A protein surface that mixes oily side chains with charged ones sets a binder a double problem: it has to cover the nonpolar patches snugly without cutting polar groups off from water or a partner. The site here is such a surface, on ADP-ribosyl cyclase/cyclic ADP-ribose hydrolase from pomegranate (Punica granatum). Every structure and every verdict on binding below comes from a prediction, and none from a measurement.

The target, possibly a single domain of the protein: MDVSSCSSKIYDVFLSFRGPDVRKSFADCLYHGLKDAGISVFRDEEELPVREPIHPKLVQAIQQSKISMPIFSRDYASSKSCLMEMQQMLDCQRTGDHFILPIFFDIGPSVVKDQIGTFRNSFRKHERNGVDPEKISMWKYALEKIGHLKGWDLQNIENG

The starting design, a minibinder of 64 residues: MRRRRRRRRRRRRRRRRLRRAFERLVEELSDILEEALESGSPSPLEQIVIIAVIIIKFFLRLLD

Modelled complex:
């Protein structure tokens, strides 16, 4: 399909989440609720051939989405794929018609924007594993900016 | 180039207006969500999803 000069929006919503944290409860319920309402949703959990790099397809999916919903959970920052998606969301917001609705599922905005708690531990692990320091710096910057956006703080779902 | 700059400025202003409208919508409906959670709803996860769907549908209509 020819999309040379315009942003082709195939999806209404791109969902970004760490499956082990939220998949079988909130993420599945949200996905089906959106789909049942006629909203086209890209969910990161579609199986792809192991040999193919996941990053280019996810970048394209975000570019082709009107809205991204990063579901920030306890170990979200341990996933390099999630961090790459989150950074791409910020890039798309700056350069195009793309909106970000962060959901603070079981952690607060301060954990995201200041990279404290479990996010600090996740970045320490990335450093030990030899991840490029420039990439880590860019991820932290993106988390800071997205953590300041208006979103939904759901930390107390089980308390309500 | 001047025409191109004016189109980029108009797109930037529209994006800012839409972003502000989006943030207001999220804030207003988030108050509804907080009240529902405080009331001890028997299905808080389902209510959160329903409200999220409403917000997303409403915002998508604004993007049209």
């Amino acid at each position: 399909m020819d999309v040379s000069s315009c942003s082709s929006k195939i999806y209404d919503v791109f969902l970004s989440f760490r499956g082990p944290d939220v998949r079988k409860s909130f993420a599945d319920c949200l996905y089906h609720g959106l789909k049942d309402a006629g909203i086209s949703v890209f969910r990161d959990e579609e199986e792809l051939p192991v040999r193919e790099p996941i990053h280019p397809k996810l970048v394209q999916a975000i570019q082709q989405s009107k809205i991204s919903m990063p579901i920030f959970s306890r170990d979200y920052a341990s996933s390099k794929s999630c961090l790459m998606e989150m950074q791409q969301m910020l890039d798309c917001q700056r350069t195009g018609d793309h909106f970000i609705l962060p959901i603070f599922f079981d952690i607060g905005p301060s954990v995201v924007k200041d990279q404290i708690g479990t996010f600090r531990n996740s970045f320490r692990k990335h450093e030990r594993n030899g991840v490029d320091p420039e990439k880590i710096s860019m991820w932290k910057y993106a988390l800071e900016k997205i953590g300041h956006l208006k979103g939904w703080d759901l930390q107390n779902i089980e308390n309500g | 180039m001047r025409r191109r700059r004016r189109r980029r400025r108009r797109r930037r202003r529209r994006r800012r207006r839409l972003r502000r409208a989006f943030e207001r919508l999220v804030e207003e409906l988030s108050d509804i969500l907080e009240e529902a959670l405080e009331s001890g709803s028997p299905s808080p996860l389902e209510q959160i999803v329903i409200i999220a769907v409403i917000i997303i549908k409403f915002f998508l209509r604004l993007l049209d």

The binder meets the site with two helices. Helix 1 lies against the target's F99, L101, K150 and W152. Helix 2 covers nonpolar target residues including F26, L30, L34, I39, I67 and M69, and also reaches W152. Each mutant is made from the running best, which at first is the starting design, and is compared with it. All substitutions are in the binder.

## E23Y

E23, on helix 1, rests against the target's K150. Replacing it with tyrosine leaves the modelled interaction about the same, and the starting design stays. The tyrosine still meets K150, reaches the target's L149 and hydrogen bonds to the backbone at I100. Meanwhile the binder's I56 trades target L34 for V13, and its L60 loses target I67, which may offset the gains.

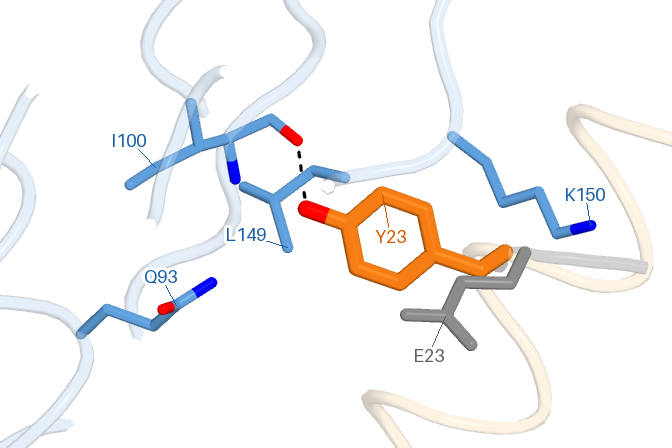
E23Y, with the old side chain in gray, the new one in orange and target residues Q93, I100, L149 and K150 in blue. In every panel, a dashed line is a polar contact in that particular model; the text follows the consensus of the predictions, so the two can differ.

## K57E

On helix 2, K57 lies against the target's A37 and I39, and glutamate reverses its charge. This mutant comes out far behind in the prediction. It has no reliable placement on the target, so there are no new contacts to read. Lysine's long hydrocarbon stem may suit these nonpolar neighbours better than a shorter, acidic side chain does.

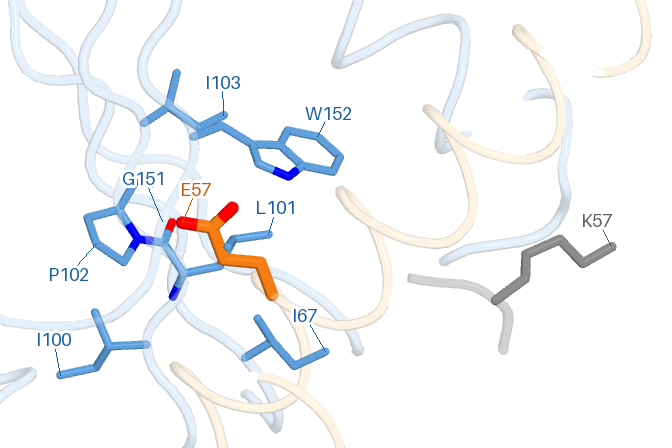
K57E laid onto the earlier design's pose, with target residues including I67, L101 and W152.

## S30Y

The small hydroxyl side chain of S30 hydrogen bonds to the target's W152. With tyrosine in its place, the prediction is essentially level, and serine stays. The new ring only grazes the target's D153 and N156, and the binder's I51 loses touch with W152. The serine's hydrogen bond therefore seems dispensable.

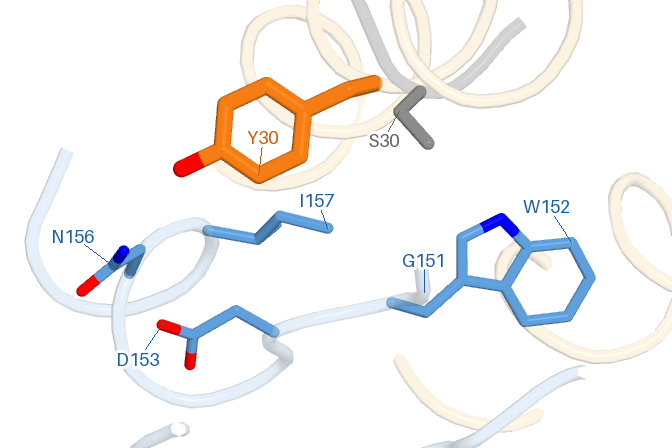
S30Y with target residues G151, W152, D153, N156 and I157.

## E23A

Alanine strips E23, the neighbour of target K150, down to a methyl group. The modelled interaction holds steady, and the substitution is not kept. A23 still touches K150, while hydrogen bonds appear between binder R19 and the backbone of target Q93, and between the backbone of binder V26 and target W152. Position 23 apparently needs no negative charge, despite the lysine beside it.

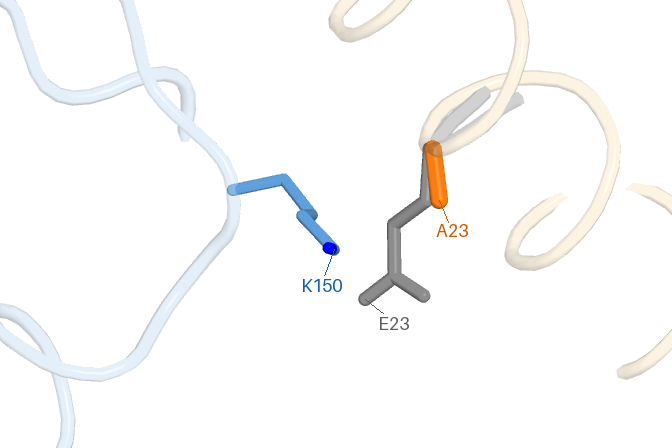
E23A with the target's K150.

## E23N

The same glutamate beside target K150 now becomes asparagine, which is shorter and neutral but still polar. The modelled interaction gets stronger, and E23N joins the running best. N23 keeps the contact with K150, binder R19 reaches target L149, and binder L63 meets target I67. Losing the charge cannot be the whole reason, since tyrosine and alanine lose it too. A subtle change in how the helices sit is one possibility.

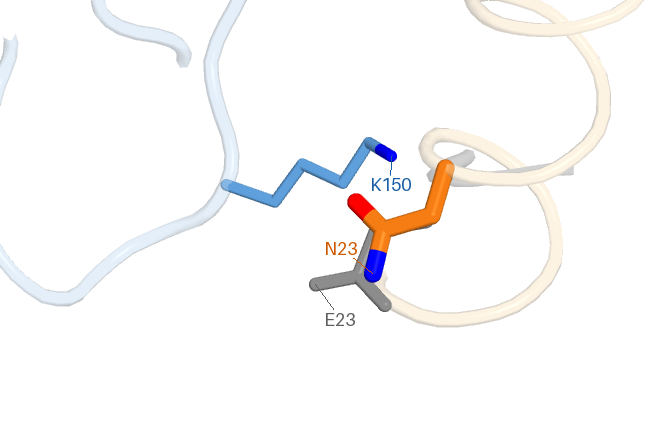
E23N with the target's K150, the old binder laid onto the new pose.

## L18N

L18 leans on the aromatic ring of the target's F99. Swapping it for asparagine, similar in outline but polar, makes the modelled interaction much weaker. No dependable bound arrangement emerges. A likely reason is that an amide gives up favourable contacts with water when it covers a phenyl ring, a price leucine does not pay.

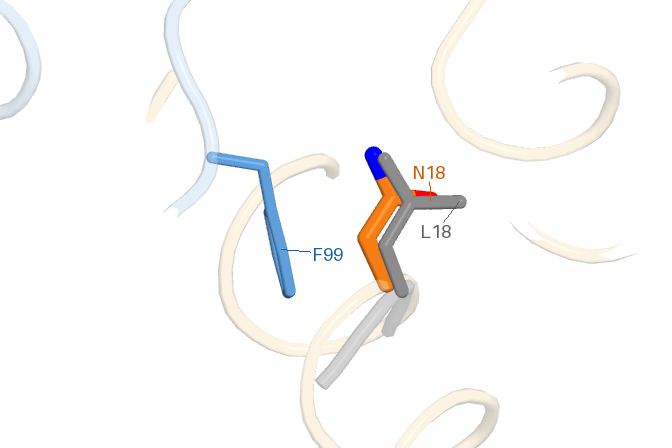
L18N laid onto the earlier design's pose, with the target's F99.

## L45T

In the running best, L45 on helix 2 spans the target's S25, F26 and C29. A threonine here comes out behind in the prediction. It retains only the contact with C29, which suggests that this shorter, more polar side chain cannot cover the patch that leucine does.

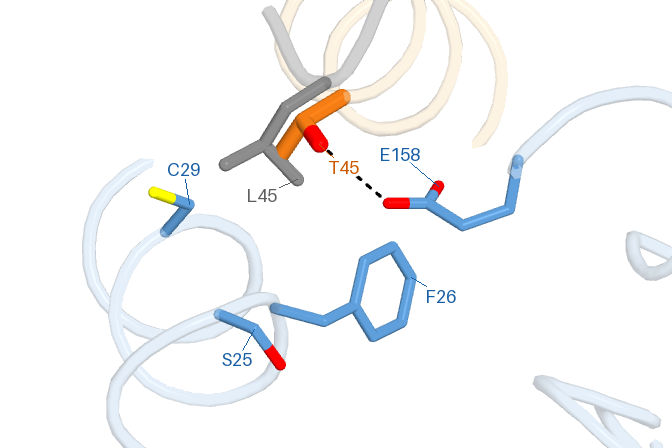
L45T with target residues S25, F26, C29 and E158.

## R11A

R11 belongs to the arginine-rich stretch of helix 1 and has no lasting contact with the target. When it becomes alanine, the modelled interaction gets weaker. A11 has no steady partner either, but contacts shift elsewhere. Binder R19 loses target L149 and a hydrogen bond to the I100 backbone, and binder I48 loses target W152. In exchange, binder F22 meets target F99, and binder K57 hydrogen bonds to the backbone of target A37. Nothing at position 11 itself explains the result.

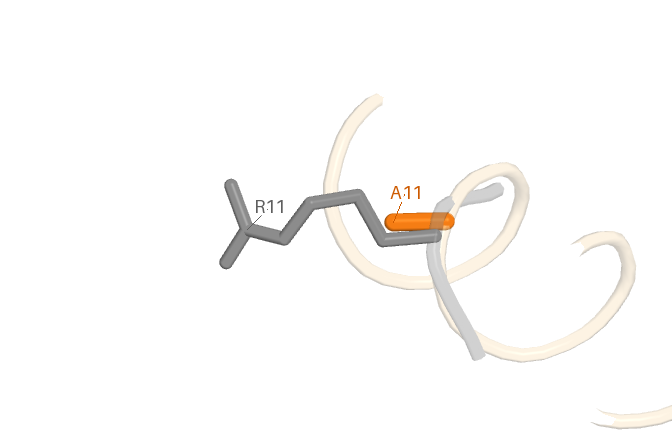
R11A, the old binder laid onto the new pose, with no target residue near enough to draw.

## L63V

Near the end of helix 2, L63 touches the target's I67. Valine keeps the position nonpolar but is a carbon shorter. The mutant falls far behind in the prediction and cannot be placed on the target with confidence. Lost reach may be responsible, or valine's branching close to the backbone, which suits a helix less well.

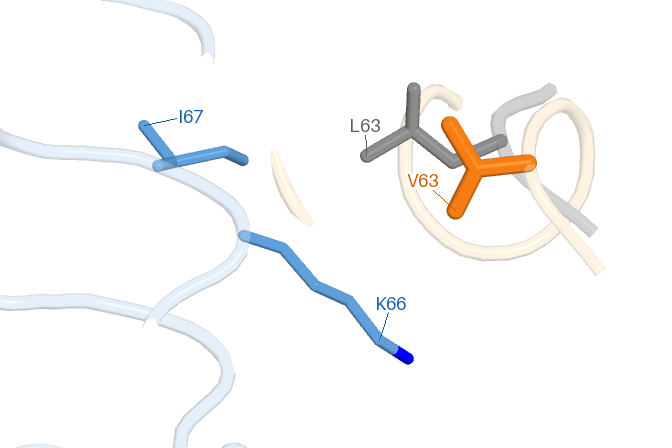
L63V with the target's K66 and I67.

## V26M

V26 on helix 1 sits against the target's W152, and methionine offers a longer, more flexible side chain. The modelled interaction gets much weaker. M26 still touches W152, so the contacts alone do not explain the drop. The space may simply fit a compact residue better.

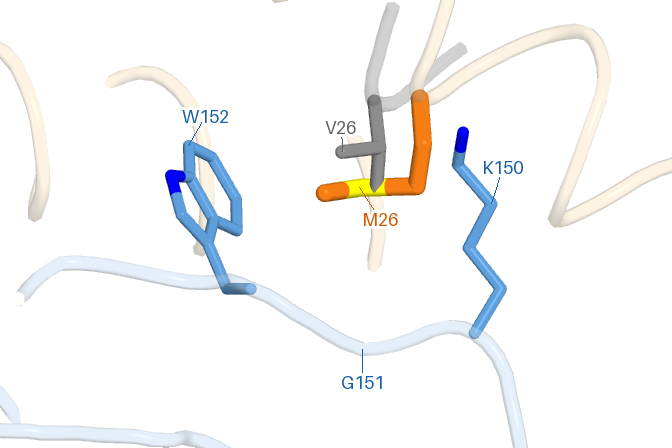
V26M with target residues K150, G151 and W152.

## L29A

L29, about a turn further along helix 1, makes no consistent contact with the target. Trimmed to alanine, it comes out ahead in the prediction, so the running best now carries E23N and L29A.

The smaller residue touches target W152. Binder F22 gains the target's F99 and I100, and binder V26 gains L101. On the other side of the ledger, binder R19 loses target L149 and its hydrogen bond to the I100 backbone, and binder L33 loses target I157. Removing bulk plausibly lets the middle of helix 1 settle closer to the target.

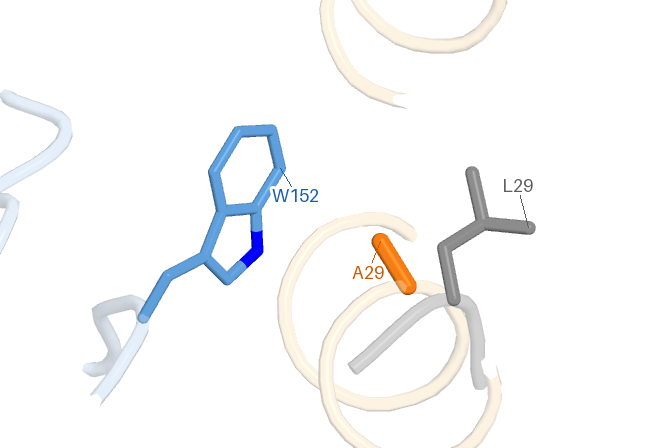
L29A with the target's W152, the old binder laid onto the new pose.

## F59Y

The ring of F59 on helix 2 nestles against the target's I67 and F99. Tyrosine adds just a hydroxyl group. In the prediction, this mutant trails by a wide margin. The binder adopts a different pose, with Y59 beside the target's S25, F26 and C29. The original nonpolar niche probably has neither room nor a hydrogen bond partner for the hydroxyl.

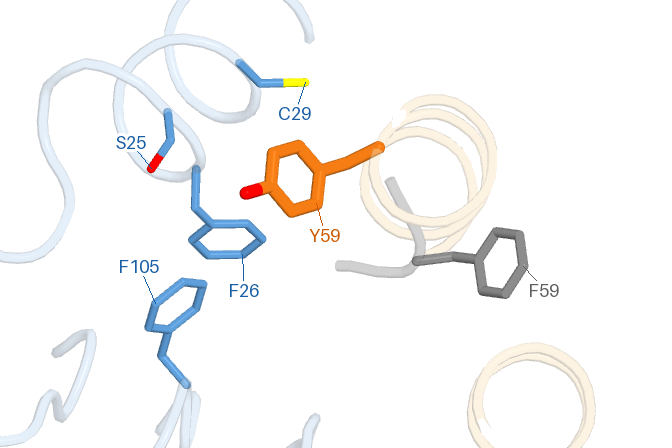
F59Y with target residues S25, F26, C29 and F105, the old binder laid onto the new pose.

## R19G

R19 now lies along the target's F99, and glycine removes its side chain entirely. The predicted interaction is about unchanged, and arginine stays. G19 makes only glancing contact with F99. The binder's L18, F22 and F59 may already cover that ring well enough.

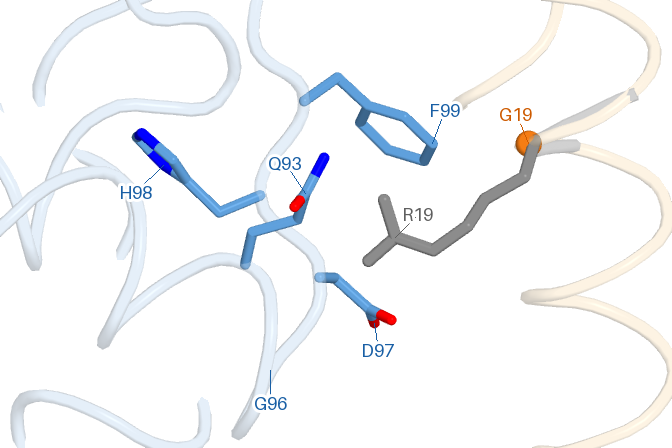
R19G with target residues Q93, G96, D97, H98 and F99.

## A52W

The methyl group of A52, on helix 2, meets the target's W152. Substituting tryptophan, the largest side chain, weakens the modelled interaction greatly. W52 touches the target's I103 as well as W152, and binder L33 regains target I157. However, binder F22 loses target F99 and I100, and binder V26 loses target L101. These are contacts that arrived with L29A, so the big ring may be propping helix 1 away.

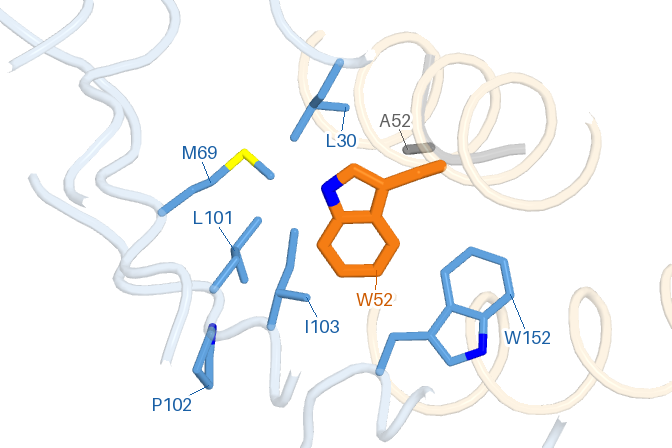
A52W with target residues including L30, M69, I103 and W152.

## L33M

L33 on helix 1 is another neighbour of the target's W152. Exchanging it for unbranched methionine makes the modelled interaction stronger, and L33M is carried forward with E23N and L29A. M33 touches the same tryptophan, so no new partner accounts for the gain. Its flexible, sulfur-containing chain may fit the aromatic surface more closely.

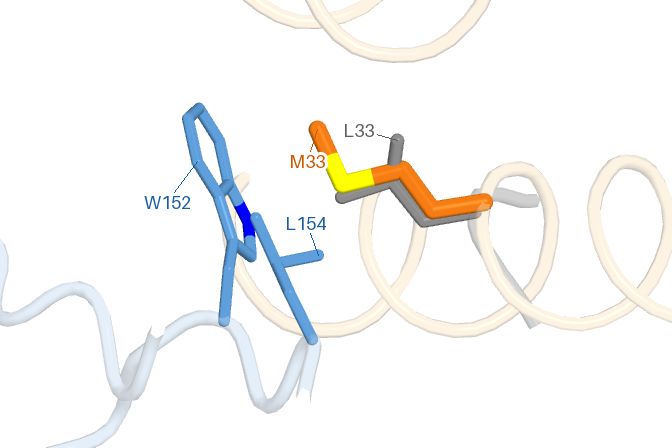
L33M with the target's W152 and L154.

## A52M

Methionine next replaces A52, which still rests on the target's W152. This mutant comes out behind in the prediction. M52 reaches widely, to the target's F26, L30, I103, W152 and L154, and binder D64 forms a salt bridge with target K66. Yet binder L45 loses the target's C29 and I157. As with tryptophan, extra bulk here seems to disturb packing elsewhere, though a flexible chain may be easier to accommodate.

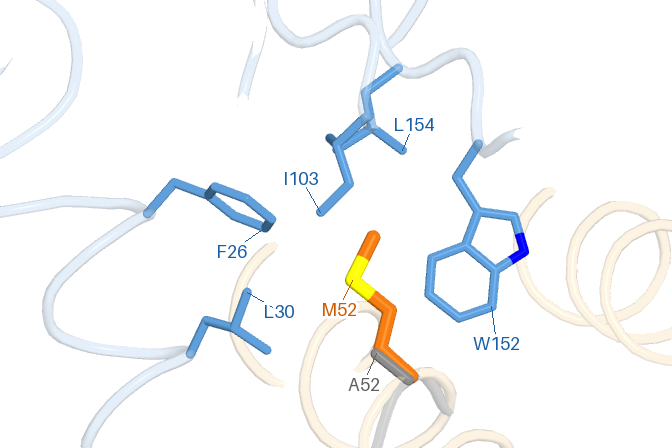
A52M with target residues F26, L30, I103, W152 and L154.

## V26Y

By now V26 is surrounded by the target's L101, K150, G151 and W152, and its backbone hydrogen bonds to W152. With tyrosine here, the modelled interaction gets far weaker, and no trustworthy pose is found. Together with the methionine result, this suggests a tight space with little room beyond what valine fills.

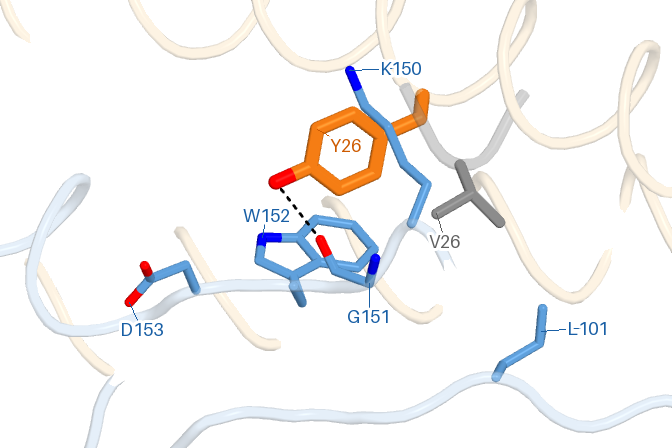
V26Y with target residues L101, K150, G151, W152 and D153.

## R8E

R8, early in helix 1, has no stable partner on the target. Reversing its charge with glutamate leaves the prediction about where it was, and the running best is unchanged. E8 makes no steady contact either, consistent with a position outside the interface.

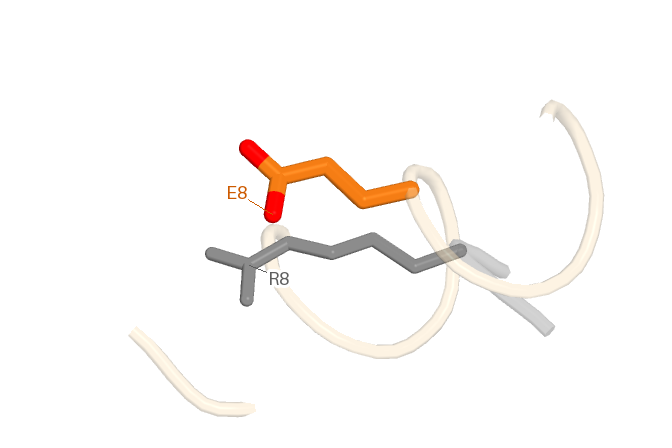
R8E, with no target residue close enough to draw.

## The overall best and what the site favors

The best design carries E23N, L29A and L33M. It comes out far ahead of the starting design in the prediction, and its interface is modelled with confidence.

Its sequence: MRRRRRRRRRRRRRRRRLRRAFNRLVEEASDIMEEALESGSPSPLEQIVIIAVIIIKFFLRLLD

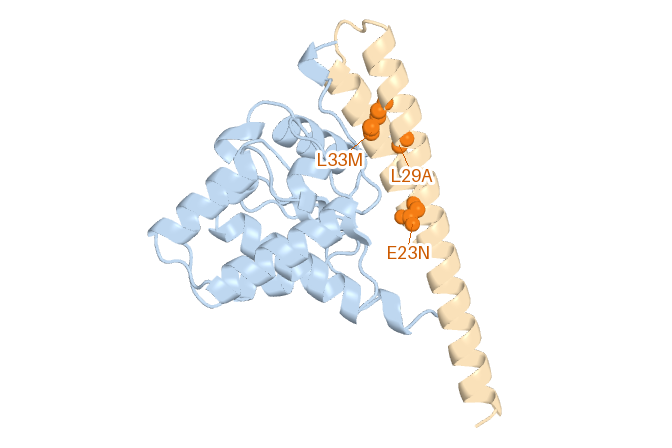
The whole final complex, with the target in pale blue, the binder in pale orange and the side chains changed by E23N, L29A and L33M as orange spheres.

The predictions favor a close nonpolar fit around the target's W152, supplied by the binder's V26, A29, M33, A52 and I55. Size matters at each position tested: compact valine is preferred at 26, alanine at 29 and 52, and flexible methionine at 33. Methionine loses at both 26 and 52, so its benefit appears to depend on the space available.

Around the target's F99 and I67, the modelled interface rests on the binder's L18, F22, F59, L60 and L63, with leucine favored at 18 and 63 and phenylalanine at 59. Elsewhere on helix 2, leucine is preferred at 45, covering the target's F26 and C29, and lysine at 57, where it hydrogen bonds to the backbone of target A37. Beside target K150, which forms a salt bridge with binder E27, position 23 accepts varied side chains and does best with asparagine among those tried.

The predictions disfavor extra bulk at binder positions 26 and 52, polar groups at 18, 45 and 59, a shorter branched chain at 63 and an acid at 57. Alanine at 11 also loses, for no evident reason. Above all, they favor side chains sized to let both helices lie against the target together, even where a larger residue would touch more of it.